Student: The starting design is a nanobody against a DUF3850 domain-containing protein from Rosenbergiella. How does it sit?

Target: MAVIHELKINPEYFVEVKDGRKKAELRKADREFLRGDYLLLREWNGYRFDRQLPVKVTHILPVRDFIPGGDDWVIMSFRMVTLDDISEIISAKVNDAGESL

Starting binder: EVQLQASGGGFVQPGGSLRLSCAASGATRNPFFKGWFRQAPGKEREFVSAITTGGGPLHYYADSVKGRFTISRDNSKNTVYLQMNSLRAEDTATYYCAWVGNDYGGKLKVYWGQGTQVTVSS

Predicted complex (target, then binder):
Amino acid sequence: MAVIHELKINPEYFVEVKDGRKKAELRKADREFLRGDYLLLREWNGYRFDRQLPVKVTHILPVRDFIPGGDDWVIMSFRMVTLDDISEIISAKVNDAGESL
Amino acid sequence: EVQLQASGGGFVQPGGSLRLSCAASGATRNPFFKGWFRQAPGKEREFVSAITTGGGPLHYYADSVKGRFTISRDNSKNTVYLQMNSLRAEDTATYYCAWVGNDYGGKLKVYWGQGTQVTVSS
């Protein structure tokens, strides 16, 4: 089952993701990140959260396989959330919605 | 838990307009997105429009409604709106608002409101 990870991101990098130039994040895996999970990138300007950007994780590269001292670090490749992703989320959750109603 | 109340549906002639509202009450979290979905009799529920939370919101629209529908929000009222213009017979459906986010166990969940009926007919 997919999960949503909220991650802080600096405004400089947020703009690069929003504009389609930045498609990866290097993060310490303080939680389990999996292919198919979503990231909610929350722009943090040092005082408050501003913009938010949903992306879908497409690949996970463990850093330790390549760099000594890279334990607990991963490079996550991601792309912008699409309408197909939204449709998939809804199709997966129709059964749950019936119970709530 | 969040509870969602959709309203603003009705009967309208082709070419007409309606504005749907979705108010949230109860404990709320920072959702992944909030949006509108619709279901016509005998069909699966389909995406209509979505908006993200936070500053500089992103707006998503199904191709079938682009240019005719506009999603917006009023965060002070915890409310999302769908302005529907140039309505067509194929827009006839029950419209549901939804919040998408993590449940208490950290898993992705869709929270649905009650539907509001939109009927477009001569």
């Amino acid at each position: 089952m997919a999960v949503i990870h909220e991650l802080k991101i600096n405004p400089e990098y947020f703009v690069e993701v929003k504009d389609g130039r930045k498609k990866a994040e290097l993060r310490k895996a303080d939680r389990e990140f999996l292919r198919g999970d979503y990231l909610l990138l929350r722009e943090w300007n040092g005082y408050r959260f501003d913009r938010q950007l949903p992306v879908k994780v497409t690949h996970i590269l463990p850093v330790r396989d390549f760099i000594p001292g890279g334990d607990d670090w991963v490079i996550m490749s991601f792309r912008m959330v699409t309408l197909d992703d939204i449709s998939e989320i809804i199709s997966a959750k129709v059964n749950d919605a019936g119970e709530s109603l | 838990e969040v509870q969602l109340q959709a309203s603003g549906g009705g009967f309208v002639q082709p070419g007409g307009s309606l504005r749907l509202s979705c108010a949230a009450s109860g404990a709320t979290r920072n959702p992944f997105f909030k949006g509108w979905f619709r279901q016509a009799p005998g069909k699966e529920r389909e995406f209509v429009s979505a908006i993200t939370t936070g500053g500089g919101p992103l707006h998503y629209y199904a191709d079938s409604v682009k240019g005719r529908f506009t999603i917006s929000r009023d965060n002070s009222k915890n409310t999302v709106y769908l302005q529907m213009n140039s309505l067509r017979a194929e827009d006839t459906a029950t419209y549901y608002c939804a919040w998408v986010g993590n449940d208490y166990g950290g898993k992705l969940k869709v929270y649905w409101g009650q539907g509001t009926q939109v009927t477009v007919s001569s």

Tutor: It spans strands and a helix on the target. Binder Phe32, in CDR1, packs against target Ile4, Tyr38, Leu40, Pro54 and Val81. CDR2 hydrogen-bonds to target Asp50 and Gln52, CDR3 follows the N-terminus, and framework aromatics cover the helix at target Leu83, Ile86 and Ile90.

Numbering is sequential along each chain, not by an antibody scheme. All structures and binding effects here are computed, not measured.

Student: Lys109 in CDR3 grazes target Lys93. Does K109Y reduce affinity?

Tutor: Yes, predicted affinity drops. Tyrosine finds no lasting partner, although binder Gly106 gains a backbone hydrogen bond to target Ile4. The contacts don't explain the loss.

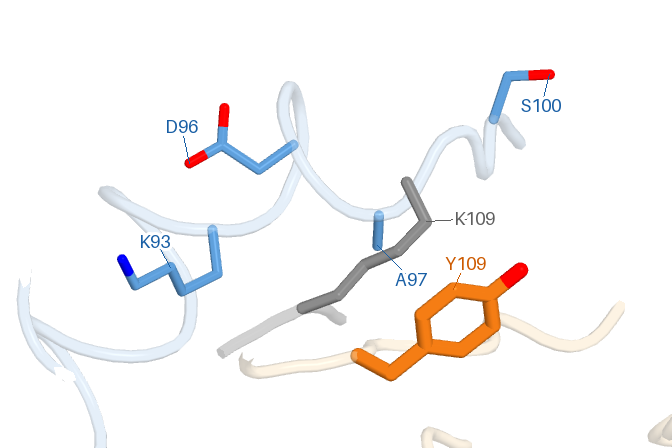
K109Y near target Lys93 and Asp96, with old side chains gray, new ones orange and target residues blue. Dashes in these pictures mark polar contacts in a single prediction; the description keeps to bonds found in a majority of the models.

Student: Binder Asn30 touches target Arg42 and Gln52, while Gly55 bonds to Asp50, Asn102 bonds to Ile4, and Val110 packs on Ile90 and Lys93. Is N30D/G55Y/N102K/V110T likely to be harmful?

Tutor: Yes, likely harmful. Asp30 and Lys102 form salt bridges with target Arg42 and Glu6, but Tyr55 loses the backbone bond, the pose shifts, and binder Phe32 leaves target Tyr38 and Pro54. The charge pairs may not repay that lost fit.

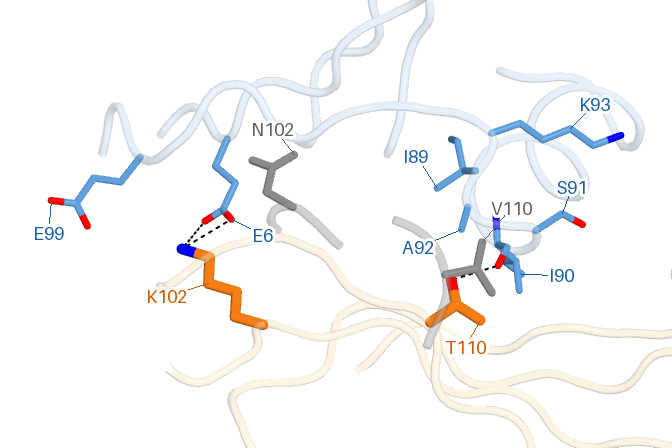
V110T and N102K with target Glu6, Ile89 and Ile90.

Student: N30D/F32W/N102G/G106K changes both asparagines, the well-packed Phe32, and Gly106, which brushes target Val3. Does it bring stronger binding?

Tutor: No, predicted binding weakens greatly, and no reliable pose emerges. Tryptophan may be too large for the phenylalanine's site, but any of the four could contribute.

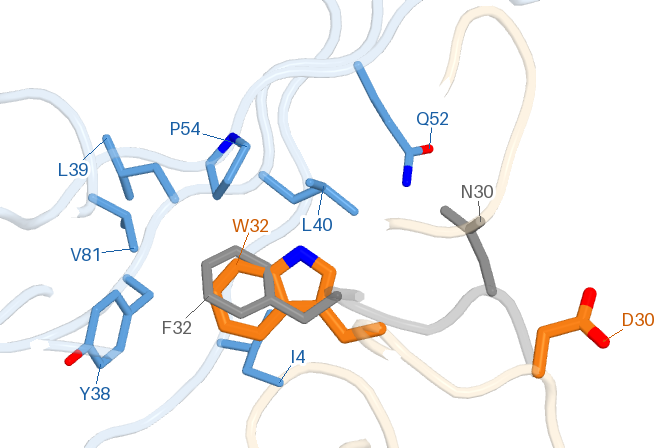
F32W and N30D with target Ile4, Tyr38, Leu40 and Gln52.

Student: Gly105 in CDR3 has no steady target contact. Can G105R out-bind the starting design?

Tutor: No, it roughly ties in the prediction and is not kept. Arginine finds no partner either, which probably explains the indifference.

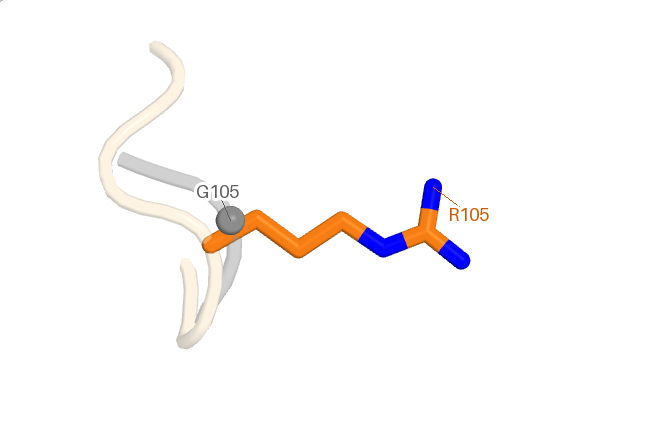
G105R, with no target residue close enough to draw.

Student: Binder Lys34 has no steady partner, Thr53 bonds to target Gln52, Asn102 bonds to Ile4, and Lys107 skims the N-terminus. Is K34M/T53G/N102Y/K107R an upgrade or a downgrade?

Tutor: A predicted upgrade, making it the best design so far. Tyr102 packs on target Ile4, Glu6 and Leu40 and hydrogen-bonds to Glu6, while the other three touch little or nothing. CDR2 also reaches target Phe14, Lys18 and Met80. A ring with a hydroxyl plausibly suits this mixed greasy and acidic patch, though its share isn't isolated.

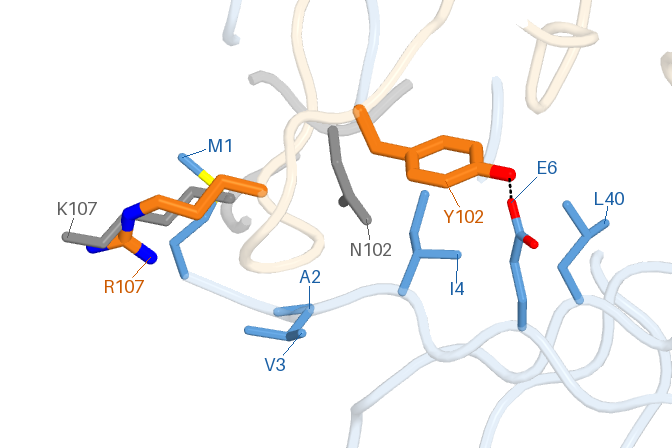
N102Y and K107R with target Met1, Ile4, Glu6 and Leu40.

Student: Phe33 in CDR1 packs on target Ile86. Is F33A an upgrade over the best design so far?

Tutor: Yes, a predicted upgrade, and it carries forward. Alanine still reaches Ile86. Despite some lost contacts, binder Phe47 and Ala98 gain target Ser87 and Ile90, and Gly55 bonds to the Gln52 backbone. Removing the ring probably lets the helix settle closer.

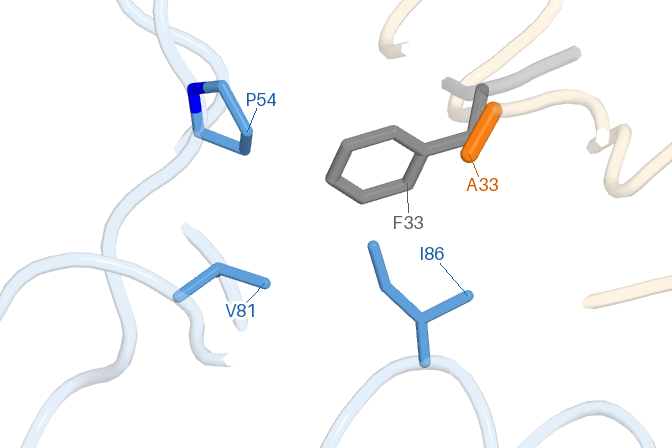
F33A with target Pro54, Val81 and Ile86.

Student: Binder Phe32 now packs on target Ile4, Tyr38 and Pro54, Ala50 on Ile86, and Val110 on Ile90 and Lys93, while Gly54 grazes Gln52. Does F32V/A50M/G54N/V110Y reduce affinity?

Tutor: Yes, predicted affinity falls sharply, with no dependable pose. Losing the ring at 32 and adding bulk against the helix are both plausible causes.

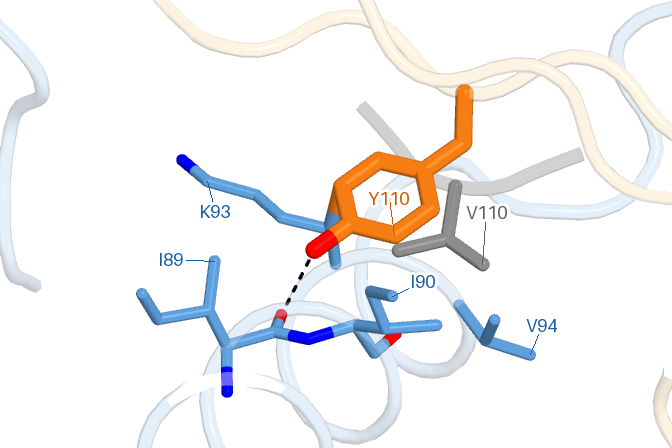
V110Y with target Ile89, Ile90 and Lys93.

Student: Is V110N, replacing that same valine against target Ile90 and Lys93, likely to be harmful?

Tutor: No, likely neutral, and it is not kept. Asparagine hydrogen-bonds to the backbone of target Ile89, near the helix's end, perhaps offsetting the lost packing.

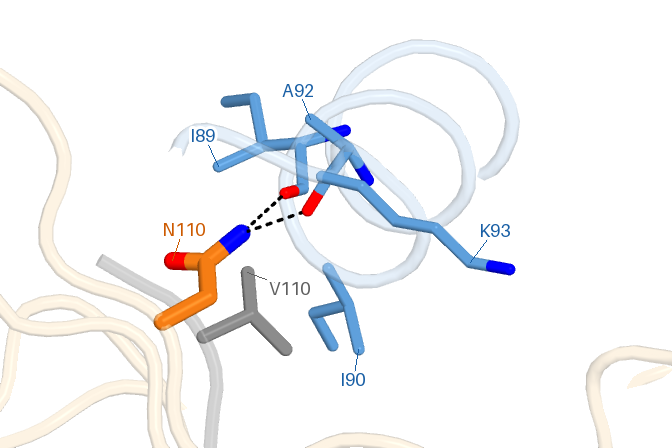
V110N with target Ile89, Ile90 and Lys93.

Student: Binder Gly54 and Gly105 graze target Gln52 and Val3, while Gly55 and Gly106 make backbone bonds to Gln52 and Ile4. Does G54M/G55N/G105A/G106I strengthen binding?

Tutor: No, modelled binding is much weaker. Met54 bonds to target Gln52 and Asn55 to Asp50, but position 106 loses its bond to Ile4, and binder Gly53 its bond to Gln52. Glycine's flexibility may help these loops meet the target's backbone.

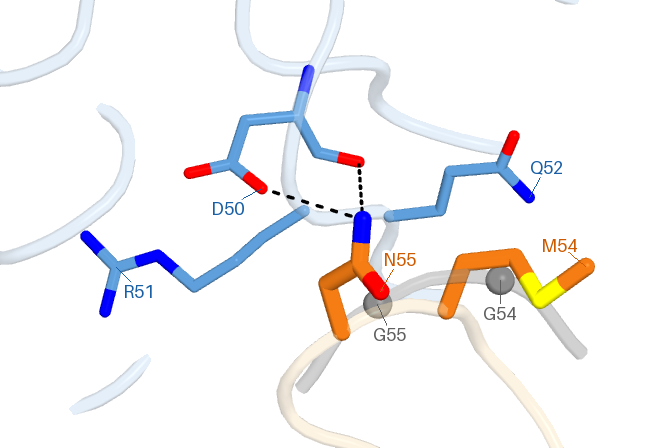
G55N and G54M with target Asp50, Arg51 and Gln52.

Student: F32I/A33Y/G56Q/V110K replaces Phe32 on the target's strands, Ala33 and Val110 on its helix, and Gly56, which skims target Lys18, Arg51 and Gln52. Can it out-bind the best design so far?

Tutor: No, it is predicted to fall far short and has no trustworthy pose. Tyr33 may restore the crowding that alanine relieved, though the other mutations cloud that reading.

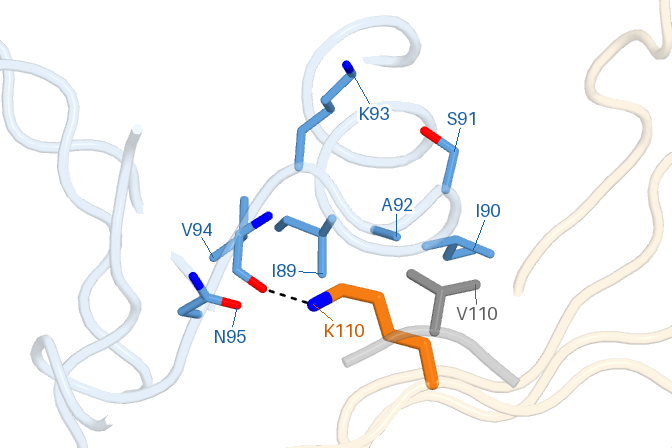
V110K with target Ile89, Ile90 and Lys93.

Student: Binder Pro31 brushes target Gln52, Gly101 has no steady partner, Leu108 contacts Ile4, Ile89 and Lys93, and Val110 packs on Ile90 and Lys93. Is P31V/G101L/L108P/V110N an upgrade or a downgrade?

Tutor: An upgrade by prediction, and the new best design so far. The pose shifts: Pro108 rests on target Met1, and Asn110 bonds to the backbones of Ile89 and Ile90. Binder Ala33, Phe37 and Phe47 gain helix contacts while Ala98 and Trp112 loosen from target Ile90. Since V110N alone is neutral, the benefit presumably needs at least one companion mutation.

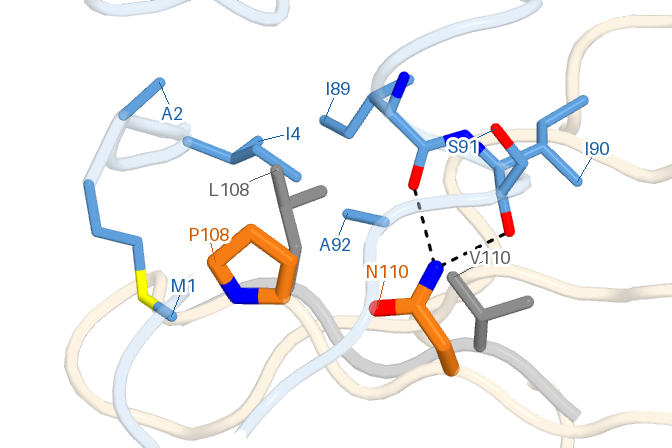
V110N and L108P with target Met1, Ile89 and Ile90.

Student: Binder Met34 and Gly35 lightly touch target Ile90, while Arg29 and Tyr104 have no steady partners. Is R29I/M34F/G35N/Y104F an upgrade?

Tutor: No, a large predicted downgrade. The new side chains contribute little contact, and binder Ala33, Phe37 and Phe47 lose their recent helix gains. Extra bulk at 34 and 35 may disturb that seating.

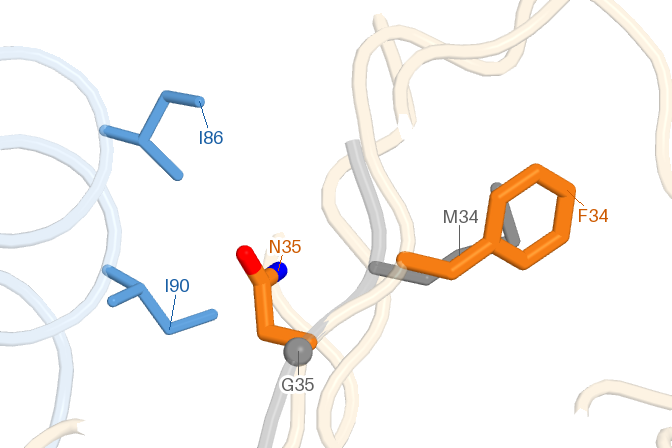
G35N and M34F with target Ile86 and Ile90.

Student: Binder Val31 and Gly54 graze target Gln52, Ala98 grazes Ile90, and Gly106 bonds to Ile4. Does V31M/G54D/A98S/G106K reduce affinity?

Tutor: Yes, computed affinity drops steeply. Asp54 gains a backbone bond to target Gln52, but Lys106 loses the one to Ile4, and the same helix contacts disappear. Those losses probably outweigh the gain.

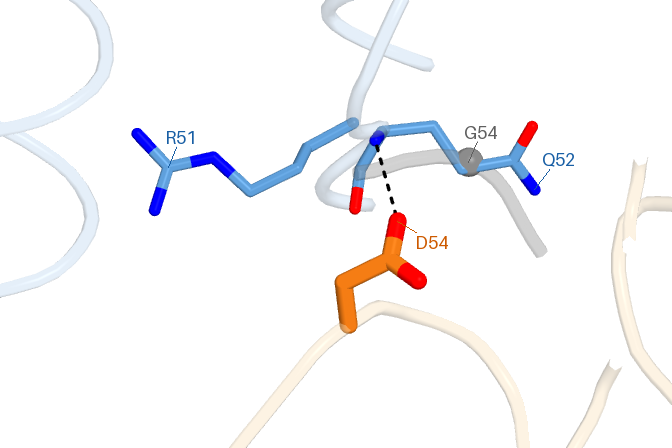
G54D beside target Arg51 and Gln52, with the old binder laid onto the new pose.

Student: Thr52 in CDR2 only just reaches target Pro54 and Ile86. Is T52I likely to be harmful?

Tutor: Yes, likely very harmful. Isoleucine packs on both, but binder Phe32 loses target Tyr38 and Pro54, and Ala33 loses Ile86. It seems to win its contacts by displacing more valuable ones.

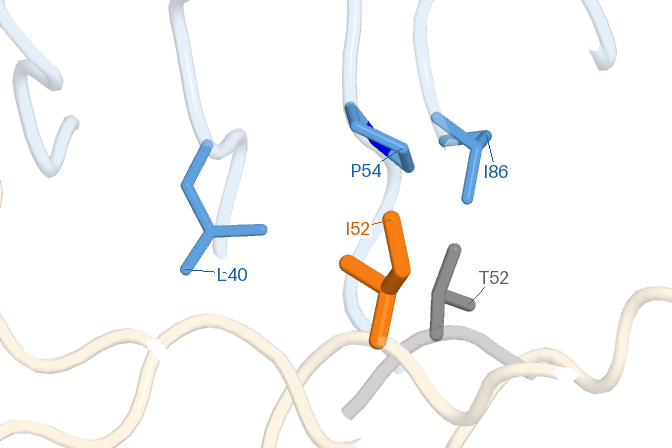
T52I with target Leu40, Pro54 and Ile86.

Student: Binder Phe32 packs on target Ile4, Tyr38, Pro54 and Ile89, while Gly53 and Gly55 bond to Gln52 and Gly54 brushes it. Does F32Y/G53R/G54V/G55F bring stronger binding?

Tutor: No, expected binding is far weaker, and the pose is uncertain. A hydroxyl in a greasy site could hurt, as could three bulky side chains in a glycine loop.

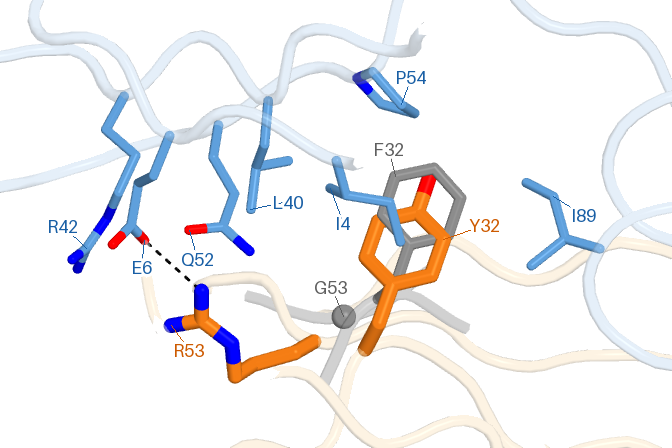
F32Y and G53R with target Ile4, Gln52 and Pro54.

Student: Binder Ala50 packs on target Ile86, Tyr102 covers Ile4, Glu6 and Leu40, and Gly55 and Gly106 bond to Gln52 and Ile4. Can A50N/G55W/Y102P/G106S out-bind the best design so far?

Tutor: No, it falls far short in the prediction. Trp55 adds packing on target Lys18, Arg51 and Leu53, but Pro102 loses Leu40 and the Glu6 bond, and Ser106 loses the Ile4 bond. The pose shifts and sheds helix contacts, so the damage may be shared.

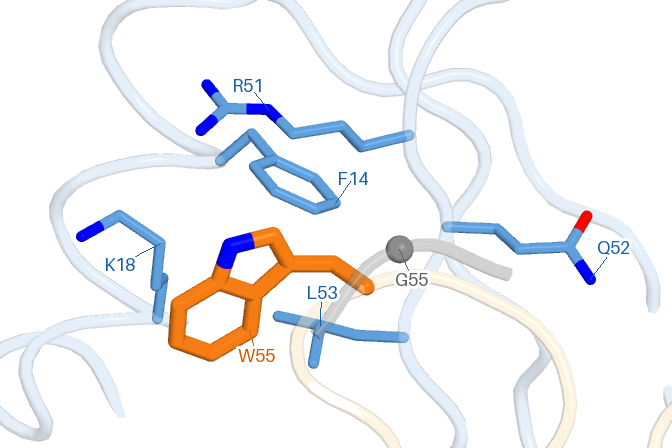
G55W with target Lys18, Arg51, Gln52 and Leu53, the old binder laid onto the new pose.

Student: Which design is best overall?

Tutor: The one combining K34M/T53G/N102Y/K107R, F33A and P31V/G101L/L108P/V110N. It is predicted to bind far better than the start, with a confidently modelled interface.

Final binder: EVQLQASGGGFVQPGGSLRLSCAASGATRNVFAMGWFRQAPGKEREFVSAITGGGGPLHYYADSVKGRFTISRDNSKNTVYLQMNSLRAEDTATYYCAWVLYDYGGRPKNYWGQGTQVTVSS

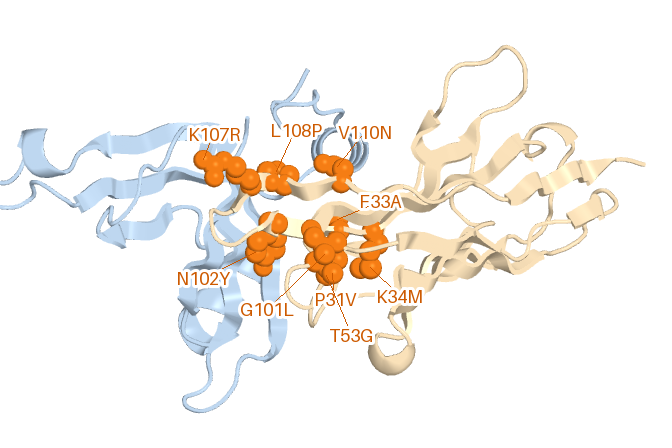
The whole final complex, with the target pale blue, the binder pale orange and side chains differing from the start as orange spheres.

Student: What does this target want from a binder?

Tutor: On the target's strands, the predictions favor binder Phe32 against Ile4, Tyr38 and Pro54, and Tyr102 covering Ile4 and Leu40 while bonding to Glu6. They favor glycines at binder 53, 55 and 106, whose backbones bond to target Gln52 and Ile4. These preferences rest on combined mutations, so they are tentative.

Along the target's helix, they favor a small side chain at binder 33, with Ala50, Phe37, Phe47 and Tyr60 completing the cover. Binder 110 accepts valine's packing or asparagine's hydrogen bonds.

They argue against extra bulk at binder 33 or 52, tyrosine at 109 and, less certainly, replacing Phe32 or Gly54, Gly55 and Gly106. Above all, avoid buying a new contact at the cost of the fit around Phe32 and the helix.